The target is a DUF1344 domain-containing protein from Verrucomicrobiae.

Target sequence: MKKTITILSALALSAGLSYAGCGKVDTTSGKITSYDAEKKIIVVEAEGGAKTTLTITPTSKYAGKDGKDVKIEDLQGKTVKVDSEHKKVTSVKEA

Starting antibody Fv, numbered sequentially along each chain: VH: EVKLVESGGDLVKPGGSLKLSCAASGFTISSYAMSWVRQTPDKRLEWVATINLGDGSTYYPDSVKGRFTISRDNAKNTLYLQIDSLKSEDTAIYFCARDSVGLGLDYWGQGTSVTVSS VL: DIVMTQSPATLSVTPGDRVSLSCRASQTVSDFLHWYQQKSHESPRLLIKFASDLESGIPSRFSGSGSGSDFTLSINSVEPEDVGVYYCQNDYKYPYTFGGGTKLEIK

Predicted starting complex, target first:
Amino acid sequence: MKKTITILSALALSAGLSYAGCGKVDTTSGKITSYDAEKKIIVVEAEGGAKTTLTITPTSKYAGKDGKDVKIEDLQGKTVKVDSEHKKVTSVKEA
Amino acid sequence: EVKLVESGGDLVKPGGSLKLSCAASGFTISSYAMSWVRQTPDKRLEWVATINLGDGSTYYPDSVKGRFTISRDNAKNTLYLQIDSLKSEDTAIYFCARDSVGLGLDYWGQGTSVTVSS
Amino acid sequence: DIVMTQSPATLSVTPGDRVSLSCRASQTVSDFLHWYQQKSHESPRLLIKFASDLESGIPSRFSGSGSGSDFTLSINSVEPEDVGVYYCQNDYKYPYTFGGGTKLEIK
């Protein structure tokens, strides 16, 4: 069995902005391969190529490697950790 | 206004090599993943290479792995496919395409024809 | 490898007909399934992305449905300009694979 998803809580700077969910946070690790701004989705490709989609919201937070705020467009092609609730992104941090 | 133009297709003998080019305009090639897809004479489509944006990771099916190399020159806004050790099975029209990985190939060139014949 | 199987191989229709084209995957591709149209002497053109999302500039008579391993492309009123070959594509994981195509023709 091969699991390549590393679960880390990377929300150190996402101060308390996405608390409308069920309280369960899922972590998705991989490369952001595409972003559809109209549909508000990002595609994350895990090691091995399998993909999932996550929905971004107005309260989603995005951080670069250094922890500074960035735009979602700046994270395209980057390896990230994404925290989400019910597939709605709370934070994205470049790994 | 997005345009992709392939070139470099030719008639070659088995064991030969070719370098295909795909000139892009209307967008910056380094901002997207790019793919090559070939269409064989029986009209089947086969994906043969992808280069991702960011770190430029490359991917190939087993049928061409080790013989095909995708690359790009960002200064020339041009995608390439080096095809070595050509076999008769490689006879096809080769398309380059802009690739929103997971969301489809949204722009295609007109294709360049490669024929491998003894 | 994920095998994509399209049926029927050829579909002969009259303008105005409603048609459905089938694509089956040998294992789940989730919603990472795209549809392309290729007219004679042209390059393929993206019609439907992500199973059901109509690509910009594509007529609304085209629609996609399904998820997992069973997908359908529908044309609710075929026009003569729709003649061509329709391909589905797995984009879930490598290697990306295409179906063998469905040829749509006017009888």

All structures and binding effects described here were computed, not measured.

The first variant combined heavy Asn52 to Ile with light Phe32 to Trp, Tyr92 to Phe and Tyr94 to Ser. Heavy Asn52 had grazed target Lys31 and Glu45. Light Phe32 had packed on target Val43 and residues 51–53, light Tyr92 on target Ala50, and light Tyr94 had hydrogen-bonded to target Glu45. This variant's predicted binding was far weaker than that of the starting baseline. No reliable pose emerged. Tryptophan may have crowded the site, or serine fallen short of the glutamate.

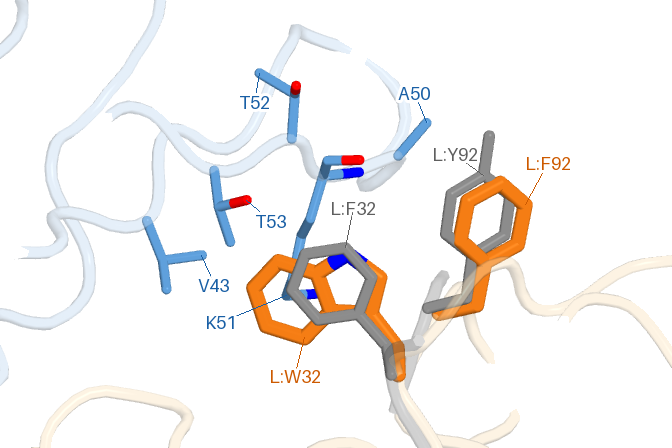
Light Phe32 to Trp and Tyr92 to Phe, overlaid on the earlier pose near target Val43 and Ala50–Thr53, with old side chains gray, new ones orange and target residues blue. Here and below, any dashes link polar atoms that lie close in one sampled model; only those that persist from model to model count as bonds in the text.

Next came heavy Leu103 to Asn and light Lys49 to Tyr. The leucine had rested on target Ser34 and Val43, while the lysine, a framework residue, had formed a salt bridge with target Asp36. With these substitutions, predicted association deteriorated sharply. The complex could not be modelled confidently, plausibly because a hydrophobic contact and a charge pair went together.

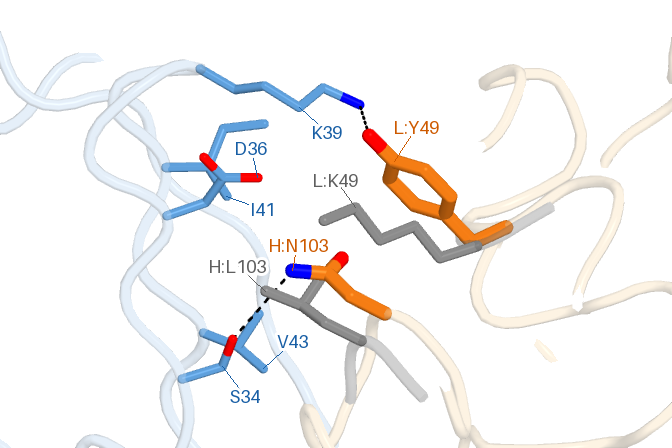
Heavy Leu103 to Asn and light Lys49 to Tyr near target Ser34, Asp36 and Val43.

Heavy Leu105 to Met was tried with light Asp31 to His, Phe32 to Ile and Tyr94 to Arg. The first two positions had no steady target contact, light Phe32 covered the patch around target Val43, and light Tyr94 touched target Glu45 and Gly49. Computed scoring placed the variant above the baseline, and all four substitutions were kept. Light Ile32 reached only target Lys51 and Thr53, but light Arg94 formed a salt bridge with target Glu45. That charge pair may explain the gain, though it was not isolated.

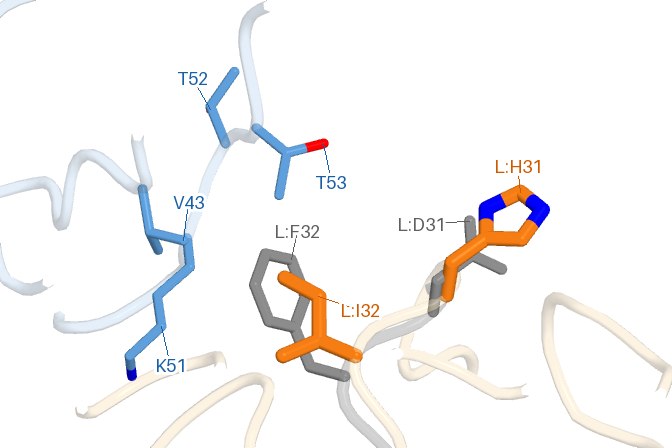
Light Phe32 to Ile and Asp31 to His near target Val43 and Lys51–Thr53.

Heavy Asp55 to Glu then accompanied light Ile32 to Thr, Phe50 to Leu and Asp91 to Tyr. Heavy Asp55 had paired with target Lys31. Light Ile32 and Phe50 had both packed on target Thr53, and the backbone of light Asp91 had hydrogen-bonded to target Lys51. This binder was predicted to underperform the baseline badly. Its placement was uncertain, leaving the cause open, although losing an acid beside a target lysine could have hurt.

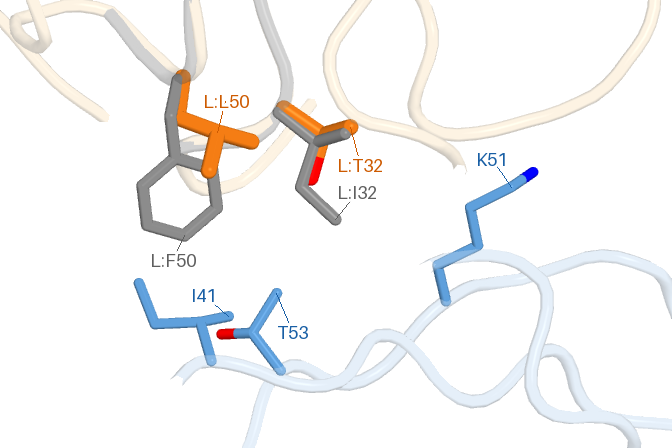
Light Phe50 to Leu and Ile32 to Thr, overlaid on the earlier pose near target Ile41, Lys51 and Thr53.

Light Ile32 to Thr was also paired with heavy Val101 to Asn. The isoleucine had lain against target Lys51 and Thr53. The valine had packed on target Thr33 and Lys51 while its backbone hydrogen-bonded to target Thr33 and Ser34. Modelled binding was much weaker than the baseline's, with no trustworthy pose. Both substitutions put polar groups where hydrocarbon had met the target, a likely cost.

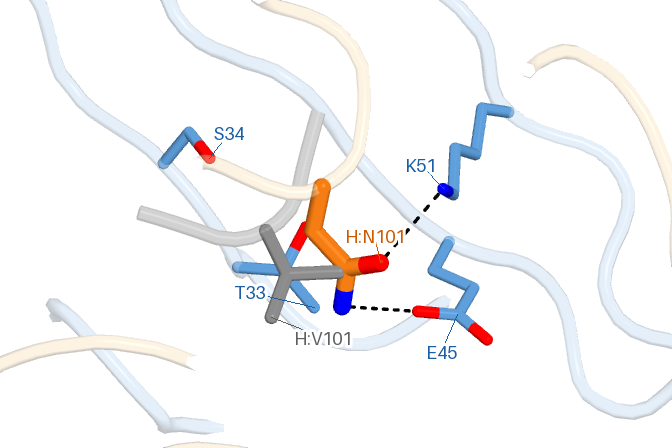
Heavy Val101 to Asn near target Thr33, Ser34 and Lys51.

Light Ile32 to Phe restored the original ring at the position touching target Lys51 and Thr53. It came with light Tyr96 to Leu, replacing a hydrogen-bond partner of target Glu45 and Lys51. Predicted association improved, making this the baseline. Light Phe32 regained target Val43 and Thr52. Light Leu96 made no steady contact, but light Asp91 gained a salt bridge to target Lys51. Broader packing and the new charge pair probably outweighed the few contacts lost.

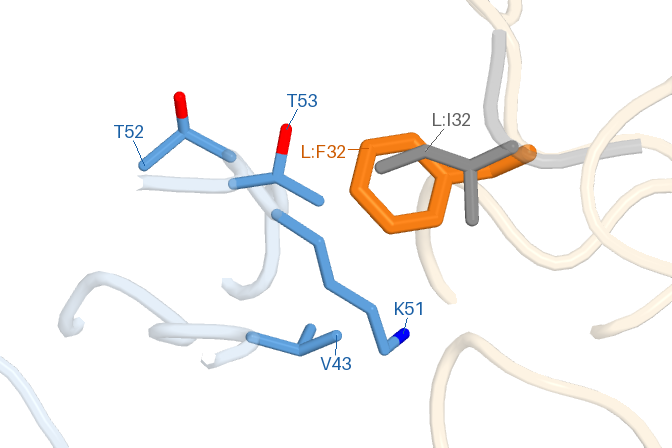
Light Ile32 to Phe near target Val43 and Lys51–Thr53.

The following variant carried heavy Asn52 to Gly and Val101 to His. The asparagine had only brushed target Lys31, whereas the valine sat against target Thr33 and Lys51. The prediction placed it far below the baseline. Heavy Gly52 made no steady contact. Heavy His101 preserved the backbone hydrogen bonds but lost the packing on target Lys51, suggesting that the side chain's fit mattered too.

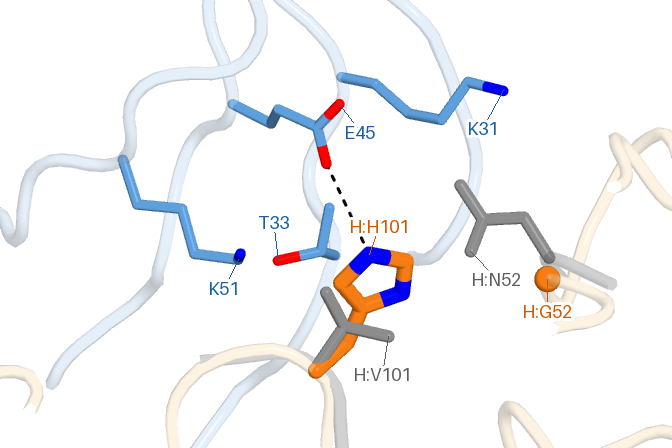
Heavy Val101 to His and Asn52 to Gly near target Lys31, Thr33 and Lys51.

Heavy Val101 to Ile and light Asp91 to Thr altered two neighbors of target Lys51, one packing on it and the other forming a salt bridge. The binder fell far short of the baseline in predicted binding, and no dependable pose was found. Threonine could not supply the negative charge, and isoleucine's extra carbon may have fitted poorly.

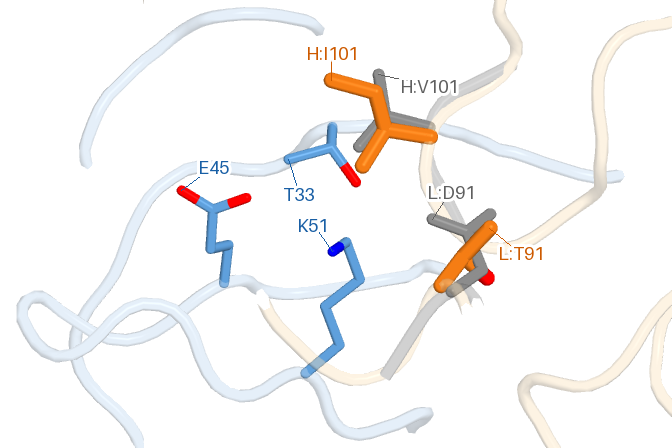
Heavy Val101 to Ile and light Asp91 to Thr, overlaid on the earlier pose near target Thr33, Glu45 and Lys51.

Heavy Ile29 to Val, Ser31 to Asp and Ser100 to Ala were joined by light His31 to Asp. Of these residues, only heavy Ser100 had reached the target, just skimming its Ser34. Predicted binding was about on par with the baseline, which stayed unchanged. Heavy Ala100 skimmed the same serine and the others remained out of contact, which probably explains the tolerance.

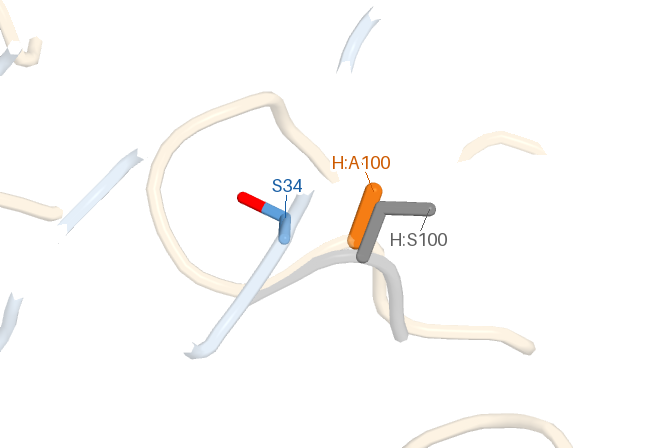
Heavy Ser100 to Ala beside target Ser34.

Heavy Val101 to Ile returned at the contact with target Thr33, Ser34 and Lys51, now alongside light Tyr92 to Arg. The tyrosine had packed on target Ala50 and shared a backbone hydrogen bond with target Lys51. Computed association worsened greatly. Heavy Ile101 kept valine's contacts, and light Arg92 still bonded to the backbone of target Lys51 but lost target Ala50. The missing ring, or added positive charge near the lysine, may have contributed.

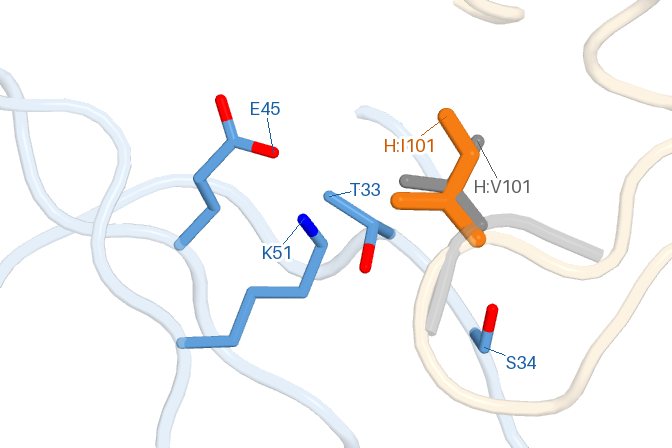
Heavy Val101 to Ile near target Thr33, Ser34 and Lys51.

The same heavy Val101 to Ile substitution was combined with heavy Asp55 to Thr, which replaced the salt-bridge partner of target Lys31. Scoring put its predicted binding well beneath the baseline. Heavy Thr55 hardly reached the lysine, so the lost charge pair was a likely cost. Heavy Ile101 again retained its contacts, yet it was shared by three poor variants, so it may have carried a penalty the contacts did not reveal.

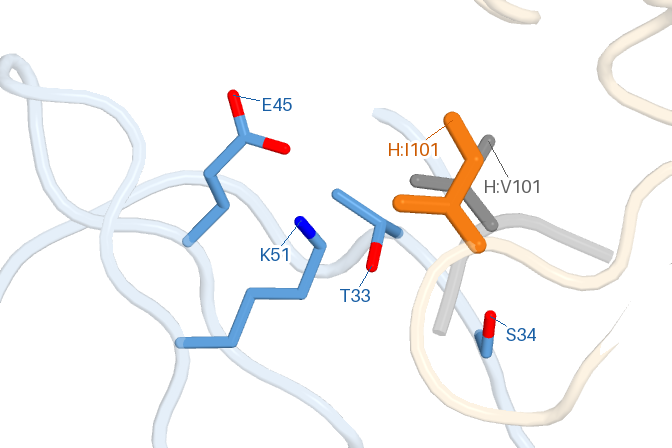
Heavy Val101 to Ile near target Thr33, Ser34, Glu45 and Lys51.

Heavy Ser100 to Met, Val101 to Gly and Gly102 to Lys rewrote the CDR-H3 stretch facing target Thr33, Ser34, Val43 and Lys51. Light Asp53 to Asn also changed a residue resting on target Lys39. This binder was expected to trail the baseline by a wide margin, and its pose was unresolved. Plausibly, glycine gave up valine's packing while the new lysine brought bulk and like charge toward target Lys51.

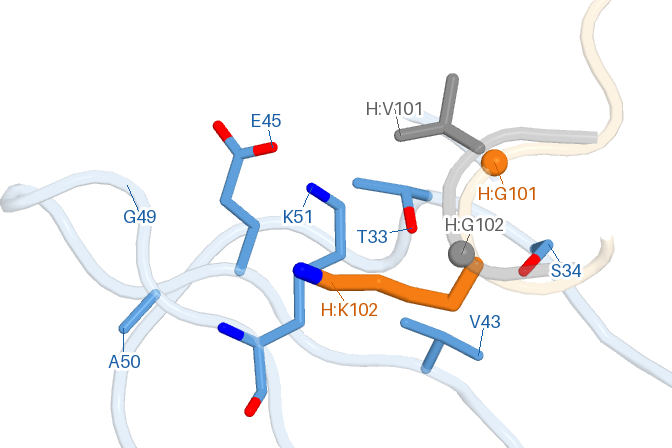
Heavy Val101 to Gly and Gly102 to Lys, overlaid on the earlier pose near target Thr33, Ser34, Val43 and Lys51.

Heavy Leu53 to Pro, Asp55 to Gly and Val101 to Phe came with light Arg94 to Tyr. In that order, the old residues had contacted target Gln76 and Gly77, Lys31, the Thr33 region, and Glu45. Predicted binding was far weaker than the baseline's, without a credible pose. Two salt-bridge partners were removed, and the proline or bulky ring may have added strain.

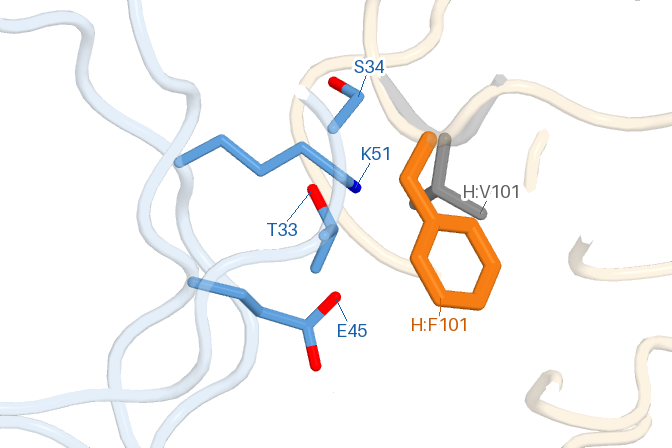
Heavy Val101 to Phe, overlaid on the earlier pose near target Thr33, Ser34 and Lys51.

Heavy Asn52 to Gly was then paired with light Phe50 to Leu. The asparagine had been at the fringe of target Lys31, and the phenylalanine had packed on target Thr53. Predicted association improved greatly, and this became the baseline. Heavy Gly52 had no steady contact and light Leu50 merely grazed target Ile41, but light His31 now packed on and hydrogen-bonded to target Thr53. The smaller leucine may have made room for it. Both substitutions had appeared in poor variants, so their effects probably depended on the accompanying changes.

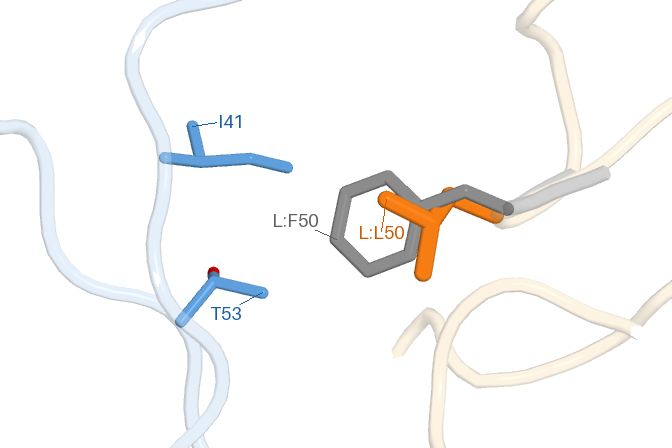
Light Phe50 to Leu near target Ile41 and Thr53.

Heavy Gly54 to Glu and light Tyr92 to Trp changed a residue lightly touching target Gly77 and another lying along target Ala50 and Lys51. The binder was predicted to do far worse than the baseline. The pose shifted, taking light Trp92 to target Glu85, while light His31 lost its packing on target Thr53 and light Phe32 left target Val43. Either larger side chain may have been hard to fit in the original arrangement.

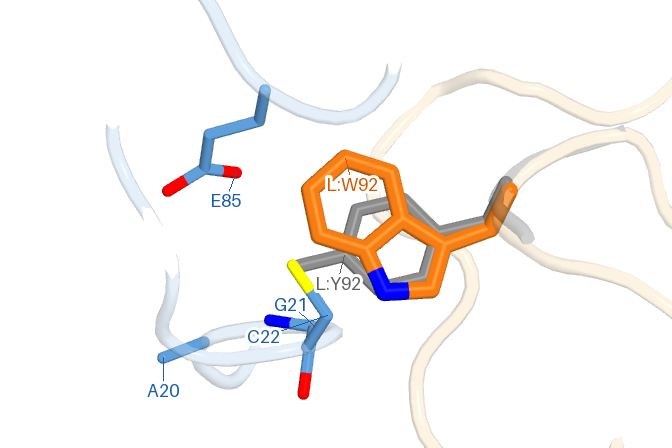
Light Tyr92 to Trp, with the old binder overlaid on the new pose, near target Ala20–Cys22 and Glu85.

The best design carried heavy Asn52 to Gly and Leu105 to Met, plus light Asp31 to His, Phe50 to Leu, Tyr94 to Arg and Tyr96 to Leu. It was predicted to bind far better than the start, with a confidently modelled interface.

Its sequence: VH: EVKLVESGGDLVKPGGSLKLSCAASGFTISSYAMSWVRQTPDKRLEWVATIGLGDGSTYYPDSVKGRFTISRDNAKNTLYLQIDSLKSEDTAIYFCARDSVGLGMDYWGQGTSVTVSS VL: DIVMTQSPATLSVTPGDRVSLSCRASQTVSHFLHWYQQKSHESPRLLIKLASDLESGIPSRFSGSGSGSDFTLSINSVEPEDVGVYYCQNDYKRPLTFGGGTKLEIK

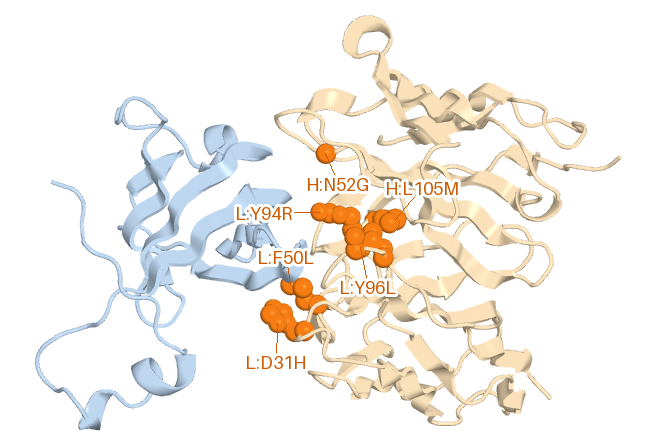
The final complex, with the target pale blue, the binder pale orange and side chains that differ from the start as orange spheres.

The predictions favored a binder that packed closely on this target's strands and matched their charges. The packing came from heavy Val101 on target Thr33 and Lys51, heavy Leu103 on target Ser34 and Val43, light Phe32 across target Val43 and residues 51–53, and light Tyr92 on target Ala50. Light His31 added a hydrogen bond to target Thr53, with leucine at light 50. The favored charges were acids at heavy 55 and light 91 for target Lys31 and Lys51, and bases at light 49 and 94 for target Asp36 and Glu45.

Although no substitution was tested alone, the predictions argued against removing those charges, enlarging light 32 or making it polar, and replacing light Tyr92. Above all they favored keeping valine at heavy 101, where every replacement, even isoleucine, belonged to a variant with much weaker predicted binding.